Point mutations in a nanobody designed against an AsnC family protein

The target was an AsnC family protein from Saccharopolyspora, possibly a single domain of it.

Target sequence: MGLQALIGVFAAAGTTREALTALLTEQEEIARAWTTAGSADALALIHARDSDHLEQIILRLQRTKAVVHTRTQILLTELVSRG

Starting nanobody (numbered sequentially, not by an antibody scheme): QVQLQESGGGLVMTGGSLRLSCAVSGRTDSVRVIAWFRQAPGKEREFVSGMHWIEGTTYSADSVKDRFTISRDKTKNTVYLQMNSLKPEDTAVYYCAATRIRVDNPAHWEQFIRYWGQGTQVTVSS

A model of the two together, with the target as the first chain:
């Protein structure tokens, strides 16, 4: 099994939704992503093989000019799953 | 690369105080979590206190939260652990550690630590 995480992405001022979508779409490990009404500009659901892989994905995002910083929440036990 | 150098360890009597320092150098702008861990002989390494580097939010293990305070001086890229009311069970090697990613819950920081200092011995005698 692997790791699942929710990554909050905080974008640089002036980053369009289209630019953010393109950036996130490039990351094959992102299963789903949303804009939010919360503090982050986007939340991305990431599937990684392990902690090293997860770190690599996040560092790739952090090196992108449009990304100011990220916040990671590790997902543990799935309590509900509905198709 | 990030380098971490601890200092300030030593021998102190029960009830005494020590202040540990961790000098952070190298690519310091890549640090996202910095934390203190400790390891006593024959025991597993355990989280002591740490912080989200950018926001400055701090966390401490329950066993030390009323006695230890983590802080930092951004101008010196130095993190401090003020240890008060020391007890013999605080005897351990204390390590400064850092991540490159911002993980919310301290319970999950250790698996993402990529930089460790060499450690500094703290010995609390009766």

All structures were modeled rather than measured, so every effect on binding should be read as a prediction.

1. Carrying I101Y, the binder was predicted to bind far worse than the starting design. In that design, I101 of the binder's CDR3 loop lay against E55, I58 and L59 on a target helix. The mutant could not be placed reliably on the target, which suggested that a large aromatic ring did not fit where the compact isoleucine had sat.

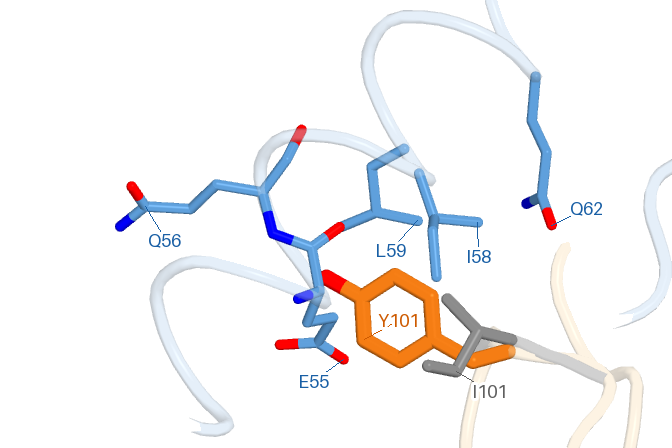
I101Y laid onto the earlier design's pose, with the old side chain gray, the new one orange, and target E55, Q56, I58, L59 and Q62 blue. In every panel, a dashed line is a polar contact in that particular model; the description keeps to bonds found in a majority of the models.

2. In this model, Q111P appeared to leave the binder better at binding the target. Q111, in CDR3, had rested against target S51, whereas proline only grazed it, and the salt bridge from binder D104 to target R71 was lost. These contacts did not explain the gain, though proline may have steadied the loop by restricting its backbone. This mutant became the current lead.

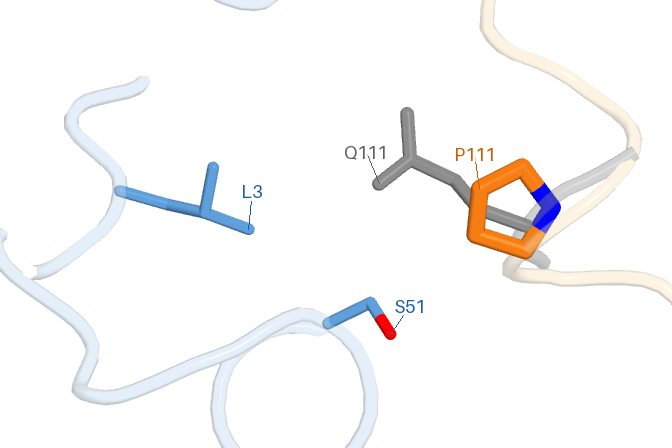
Q111P with target L3 and S51.

3. According to the structural model, P111A decreased binding relative to the current lead. Alanine made the same marginal contact with target S51 as proline. The difference therefore probably lay in the loop itself, where alanine allows more backbone freedom. P111 was kept.

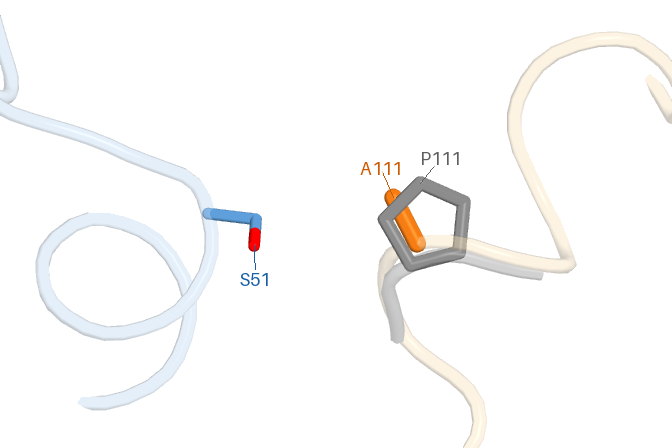
P111A with target S51.

4. Carrying H52F, the binder was expected to bind about as well as the current lead. Neither histidine nor phenylalanine at this CDR2 position made persistent contact with the target, so the less polar ring apparently had nothing to engage. The mutation was not carried forward.

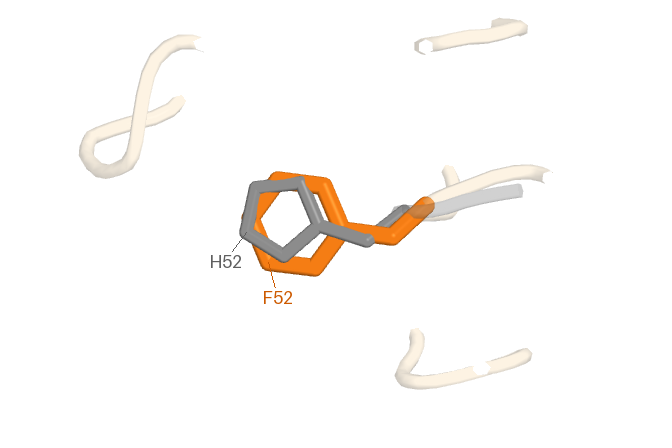
H52F, with no target residue near enough to be drawn.

5. In this model, R100H+I101T appeared to leave the binder far worse at binding. R100, in CDR3, had formed a salt bridge with target E55, leaned on L59 and hydrogen-bonded to Q62 through the backbone, while I101 covered the same helix. No dependable complex emerged for the mutant. It gave up both a full positive charge and some nonpolar surface, and the loss could not be assigned to either mutation alone.

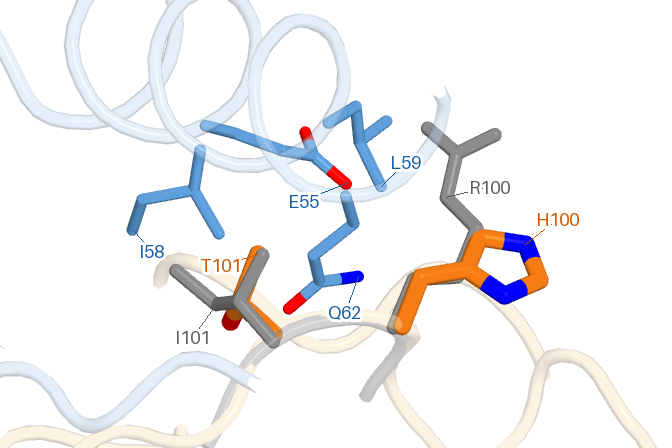
R100H+I101T with target E55, I58, L59 and Q62.

6. According to the structural model, I101R sharply decreased binding, and the mutant had no well-defined position on the target. Although acidic target E55 was nearby, isoleucine had also been in contact with I58 and L59. A long, charged side chain was probably a poor match for that hydrophobic surface.

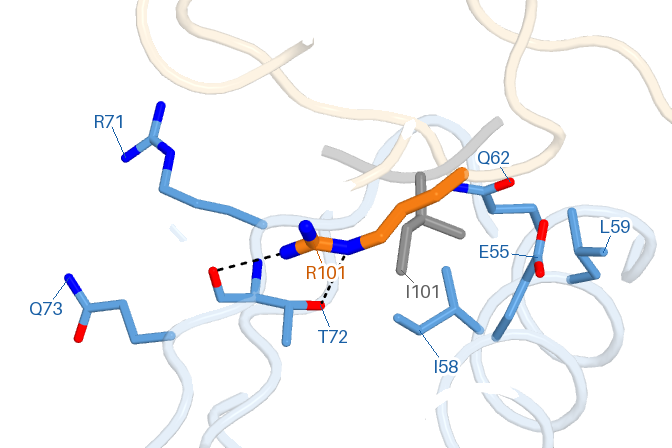
I101R with target E55, I58, L59, Q62, R71, T72 and Q73.

7. Carrying P111F, the binder was predicted to bind far worse than the current lead. Despite its size, phenylalanine only brushed target S51, and the return of the salt bridge between binder D104 and target R71 did not compensate. Proline had now outperformed glutamine, alanine and phenylalanine, consistent with a position that influenced loop shape more than direct contact.

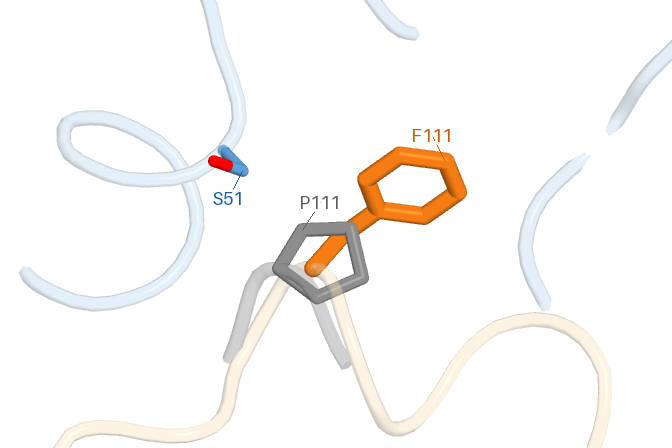
P111F with target S51.

8. In this model, R102M appeared to improve binding. R102, in CDR3, had lain against R71 on a target strand, bringing like charges together. Methionine preserved the contact with R71 and the backbone-to-backbone hydrogen bond with target T72, and it also reached target H69. Binder D104 now settled against R71 too. A long, neutral side chain probably relieved the repulsion while still covering the strand. The mutant, containing Q111P+R102M, became the current lead.

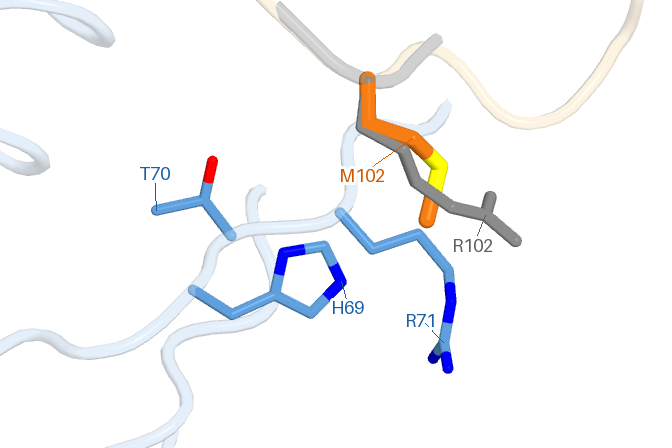
R102M with target H69, T70 and R71.

9. According to the structural model, R114K decreased binding. R114, in CDR3, had formed salt bridges with target D52 and E55 and lain along E55. Lysine retained only the bridge to E55. New contacts elsewhere, a salt bridge from binder D104 to target R71 and binder F112 against target E55, did not offset this. Arginine's broad guanidinium group seemed better able to span both acids, and R114 was kept.

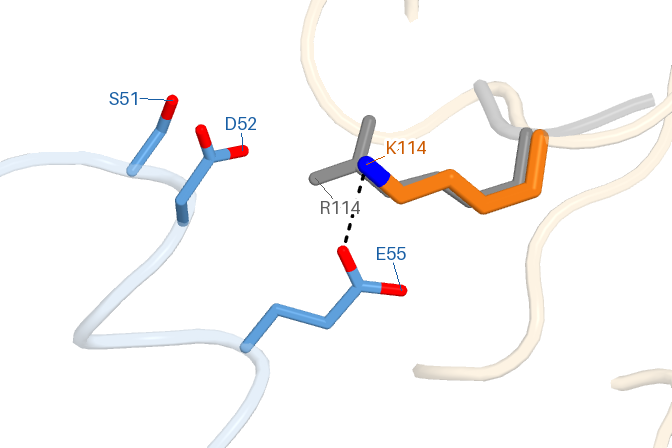
R114K with target S51, D52 and E55.

10. Carrying I101M, the binder was predicted to bind far worse than the current lead. Methionine still met target E55 and I58, but left L59 and reached L54 and T72 instead. Binder H108 lost contact with target I74, while binder D104 gained the salt bridge to R71. Hydrophobicity alone was apparently insufficient, and the longer, flexible side chain may have shifted how the loop sat.

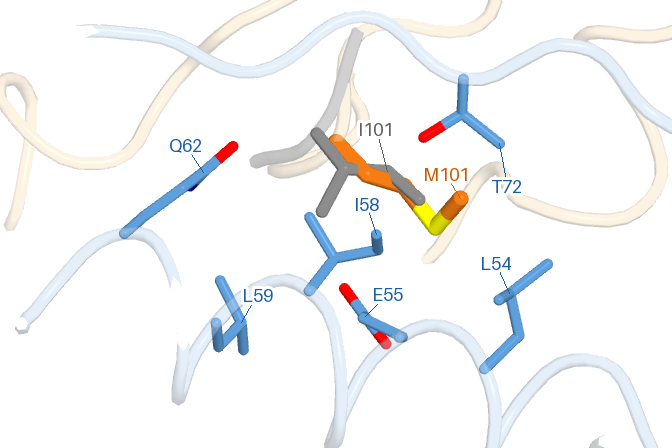
I101M with target L54, E55, I58, L59, Q62 and T72.

11. In this model, R114P appeared to leave the binder far worse at binding, with no credible bound arrangement. Proline could not replace the arginine's salt bridges to target D52 and E55, and it may also have distorted the backbone. The loss exceeded that with lysine, as would be expected if positive charge mattered here.

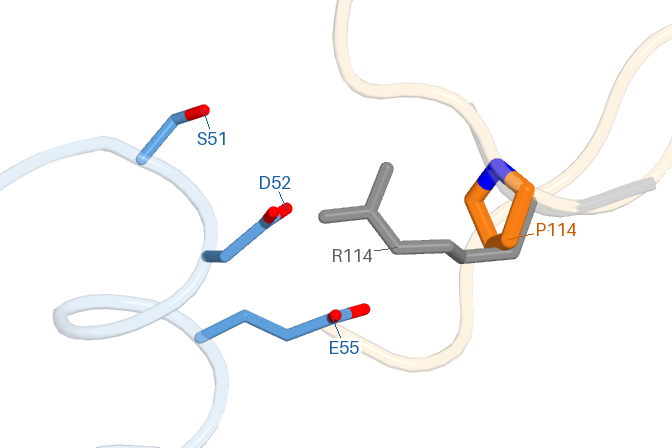
R114P laid onto the earlier design's pose, with target S51, D52 and E55.

12. According to the structural model, I101L greatly decreased binding. Leucine touched the same target residues as isoleucine, E55, I58 and L59, and binder D104 gained the salt bridge to target R71, so the contacts did not account for the loss. Because the two side chains are isomers, the likely difference was shape: isoleucine branches closer to the backbone, which may have suited the helix surface or the loop conformation.

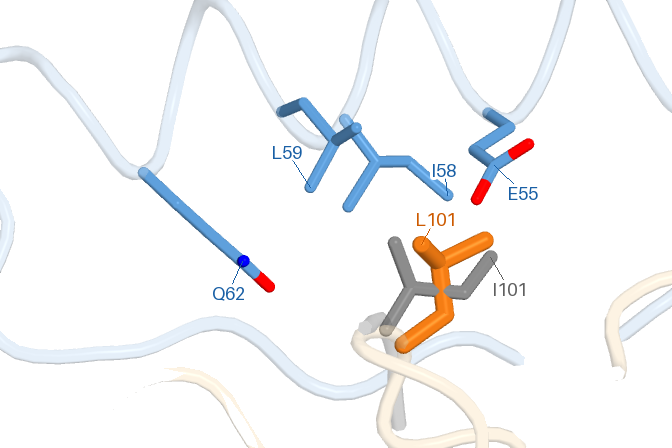
I101L with target E55, I58, L59 and Q62.

13. Carrying D104R, the binder was expected to bind far worse than the current lead. D104, in CDR3, had rested against target R71 and Q73, with a hydrogen bond to Q73 and a backbone-to-backbone hydrogen bond to T72. The model found no convincing placement for the mutant. Arginine here would put a positive charge beside R71, plausibly creating the kind of repulsion that R102M had removed.

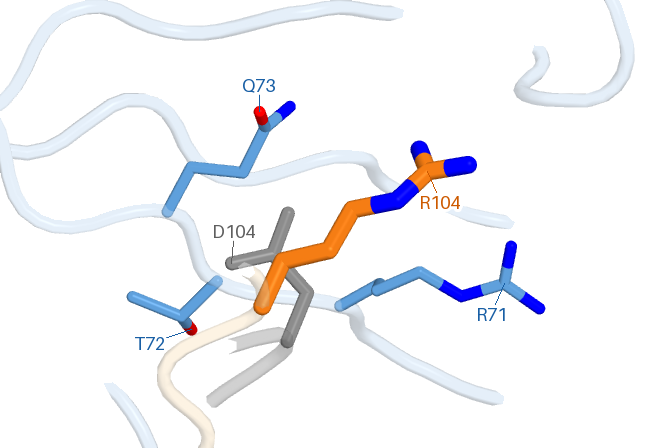
D104R with target R71, T72 and Q73.

14. In this model, R100S appeared to weaken binding. Serine kept the backbone hydrogen bond to target Q62 but lost the salt bridge to E55 and the contact with L59, probably because it was too short and lacked charge. Binder V103 and F112 picked up contacts with target I74 and E55, respectively, without making up the difference. R100 was kept.

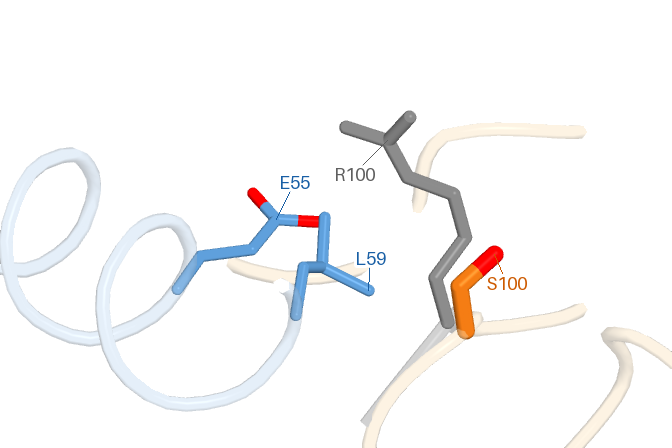
R100S with target E55 and L59.

15. According to the structural model, I101K strongly decreased binding. Isoleucine's contacts with target E55, I58 and L59 gave way to a complex too uncertain to interpret. As with arginine, a flexible, charged side chain seemed unsuited to this largely nonpolar patch, despite the nearby acid.

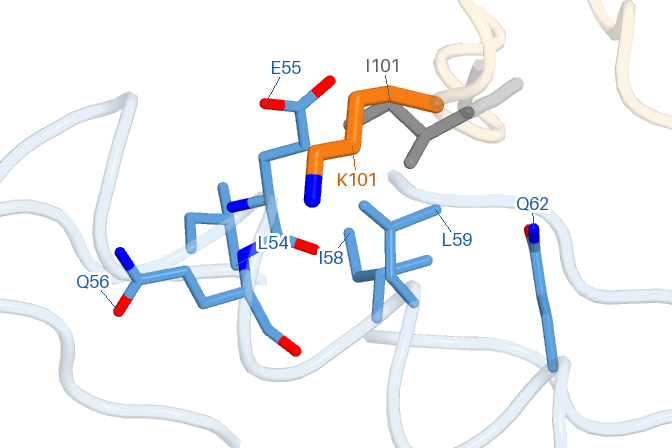
I101K laid onto the earlier design's pose, with target L54, E55, Q56, I58, L59 and Q62.

16. Carrying D104Y, the binder was predicted to bind much like the current lead. Tyrosine lay against target R71 and maintained the backbone hydrogen bond with T72, but lost both the contact and the hydrogen bond with Q73. An aromatic ring can sit favorably against arginine, which may have balanced that loss. Negative charge thus appeared dispensable, and bulk alone was unlikely to explain the D104R result. The lead was unchanged.

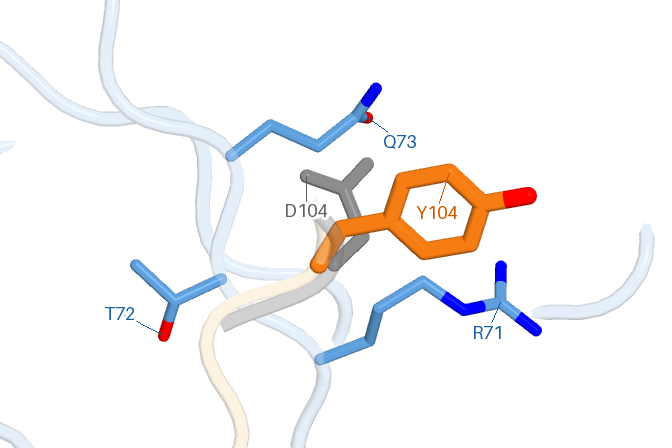
D104Y with target R71, T72 and Q73.

17. In this model, R100N appeared to leave the binder far worse at binding. Like serine, asparagine retained only the backbone hydrogen bond to target Q62, losing E55 and L59. Binder V103 gained contact with target I74, and binder D104 a salt bridge to R71, neither of which rescued the mutant. Both substitutions pointed to a need for arginine's reach and charge, although the contacts did not show why asparagine fared worse.

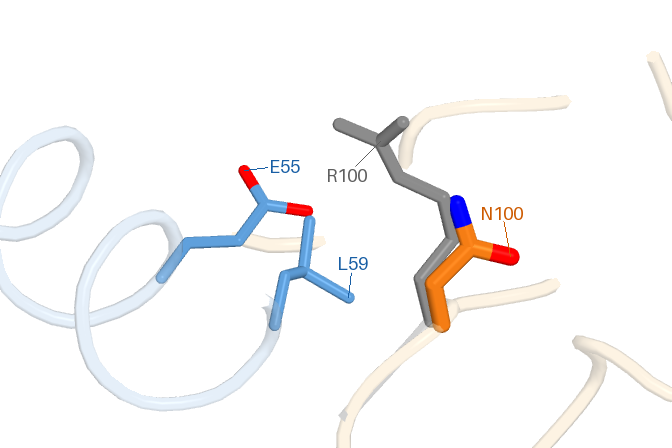
R100N with target E55 and L59.

18. According to the structural model, D104E+H108F increased binding over the current lead. Glutamate preserved aspartate's interactions with target R71, T72 and Q73 and added a salt bridge to R71, perhaps through its longer reach. Phenylalanine at CDR3 position 108 met target I74 and L76, as histidine had, but offered these hydrophobic residues a less polar ring. Binder F112 lost contact with I74. Neither mutation was tested alone, so the gain could be credited only to the pair, and both were carried forward.

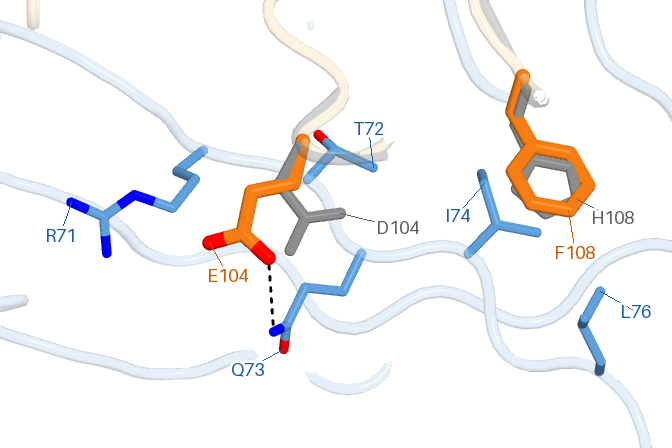
D104E+H108F with target R71, T72, Q73, I74 and L76.

The best design overall contained R102M+D104E+H108F+Q111P. It was predicted to bind far better than the starting nanobody, and its interface was modeled with confidence.

Final sequence: QVQLQESGGGLVMTGGSLRLSCAVSGRTDSVRVIAWFRQAPGKEREFVSGMHWIEGTTYSADSVKDRFTISRDKTKNTVYLQMNSLKPEDTAVYYCAATRIMVENPAFWEPFIRYWGQGTQVTVSS

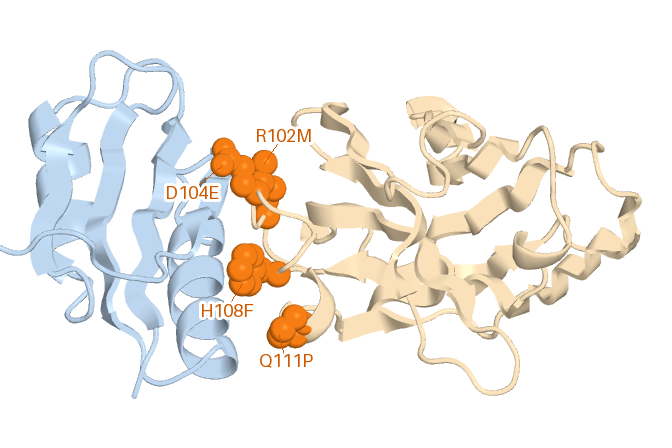
The final complex, with the target pale blue, the binder pale orange, and side chains that differ from the start as orange spheres.

The predictions favored a CDR3 that spanned an acidic, partly hydrophobic target helix and a neighboring strand bearing R71. On the helix, they favored arginine at binder positions 100 and 114, pairing with target E55 and, for R114, also D52. Position 101 was especially restrictive: isoleucine against target E55, I58 and L59 was strongly preferred to every replacement tried, even leucine. Binder F112, which was never varied, covered target S51, L54 and E55.

Along the strand, the predictions favored retaining the backbone hydrogen bonds from binder positions 102 and 104 to target T72, with neutral methionine at 102 and an acidic or aromatic residue at 104. The best combination placed glutamate at 104 and phenylalanine at 108, against target I74 and L76. Proline was preferred at 111, probably for loop shape. Further contacts in the final model came from untested positions: binder V103 met target T72, and in CDR2 the binder's I54 and E55 met target H69, with that glutamate also forming a salt bridge to R71.

The changes that the predictions disfavored were positive charge beside target R71, replacement of the arginines facing the acidic helix, and any tested departure from I101 or P111. A single added salt bridge was a poor guide, since the one from binder D104 to target R71 appeared in several mutants predicted to bind worse.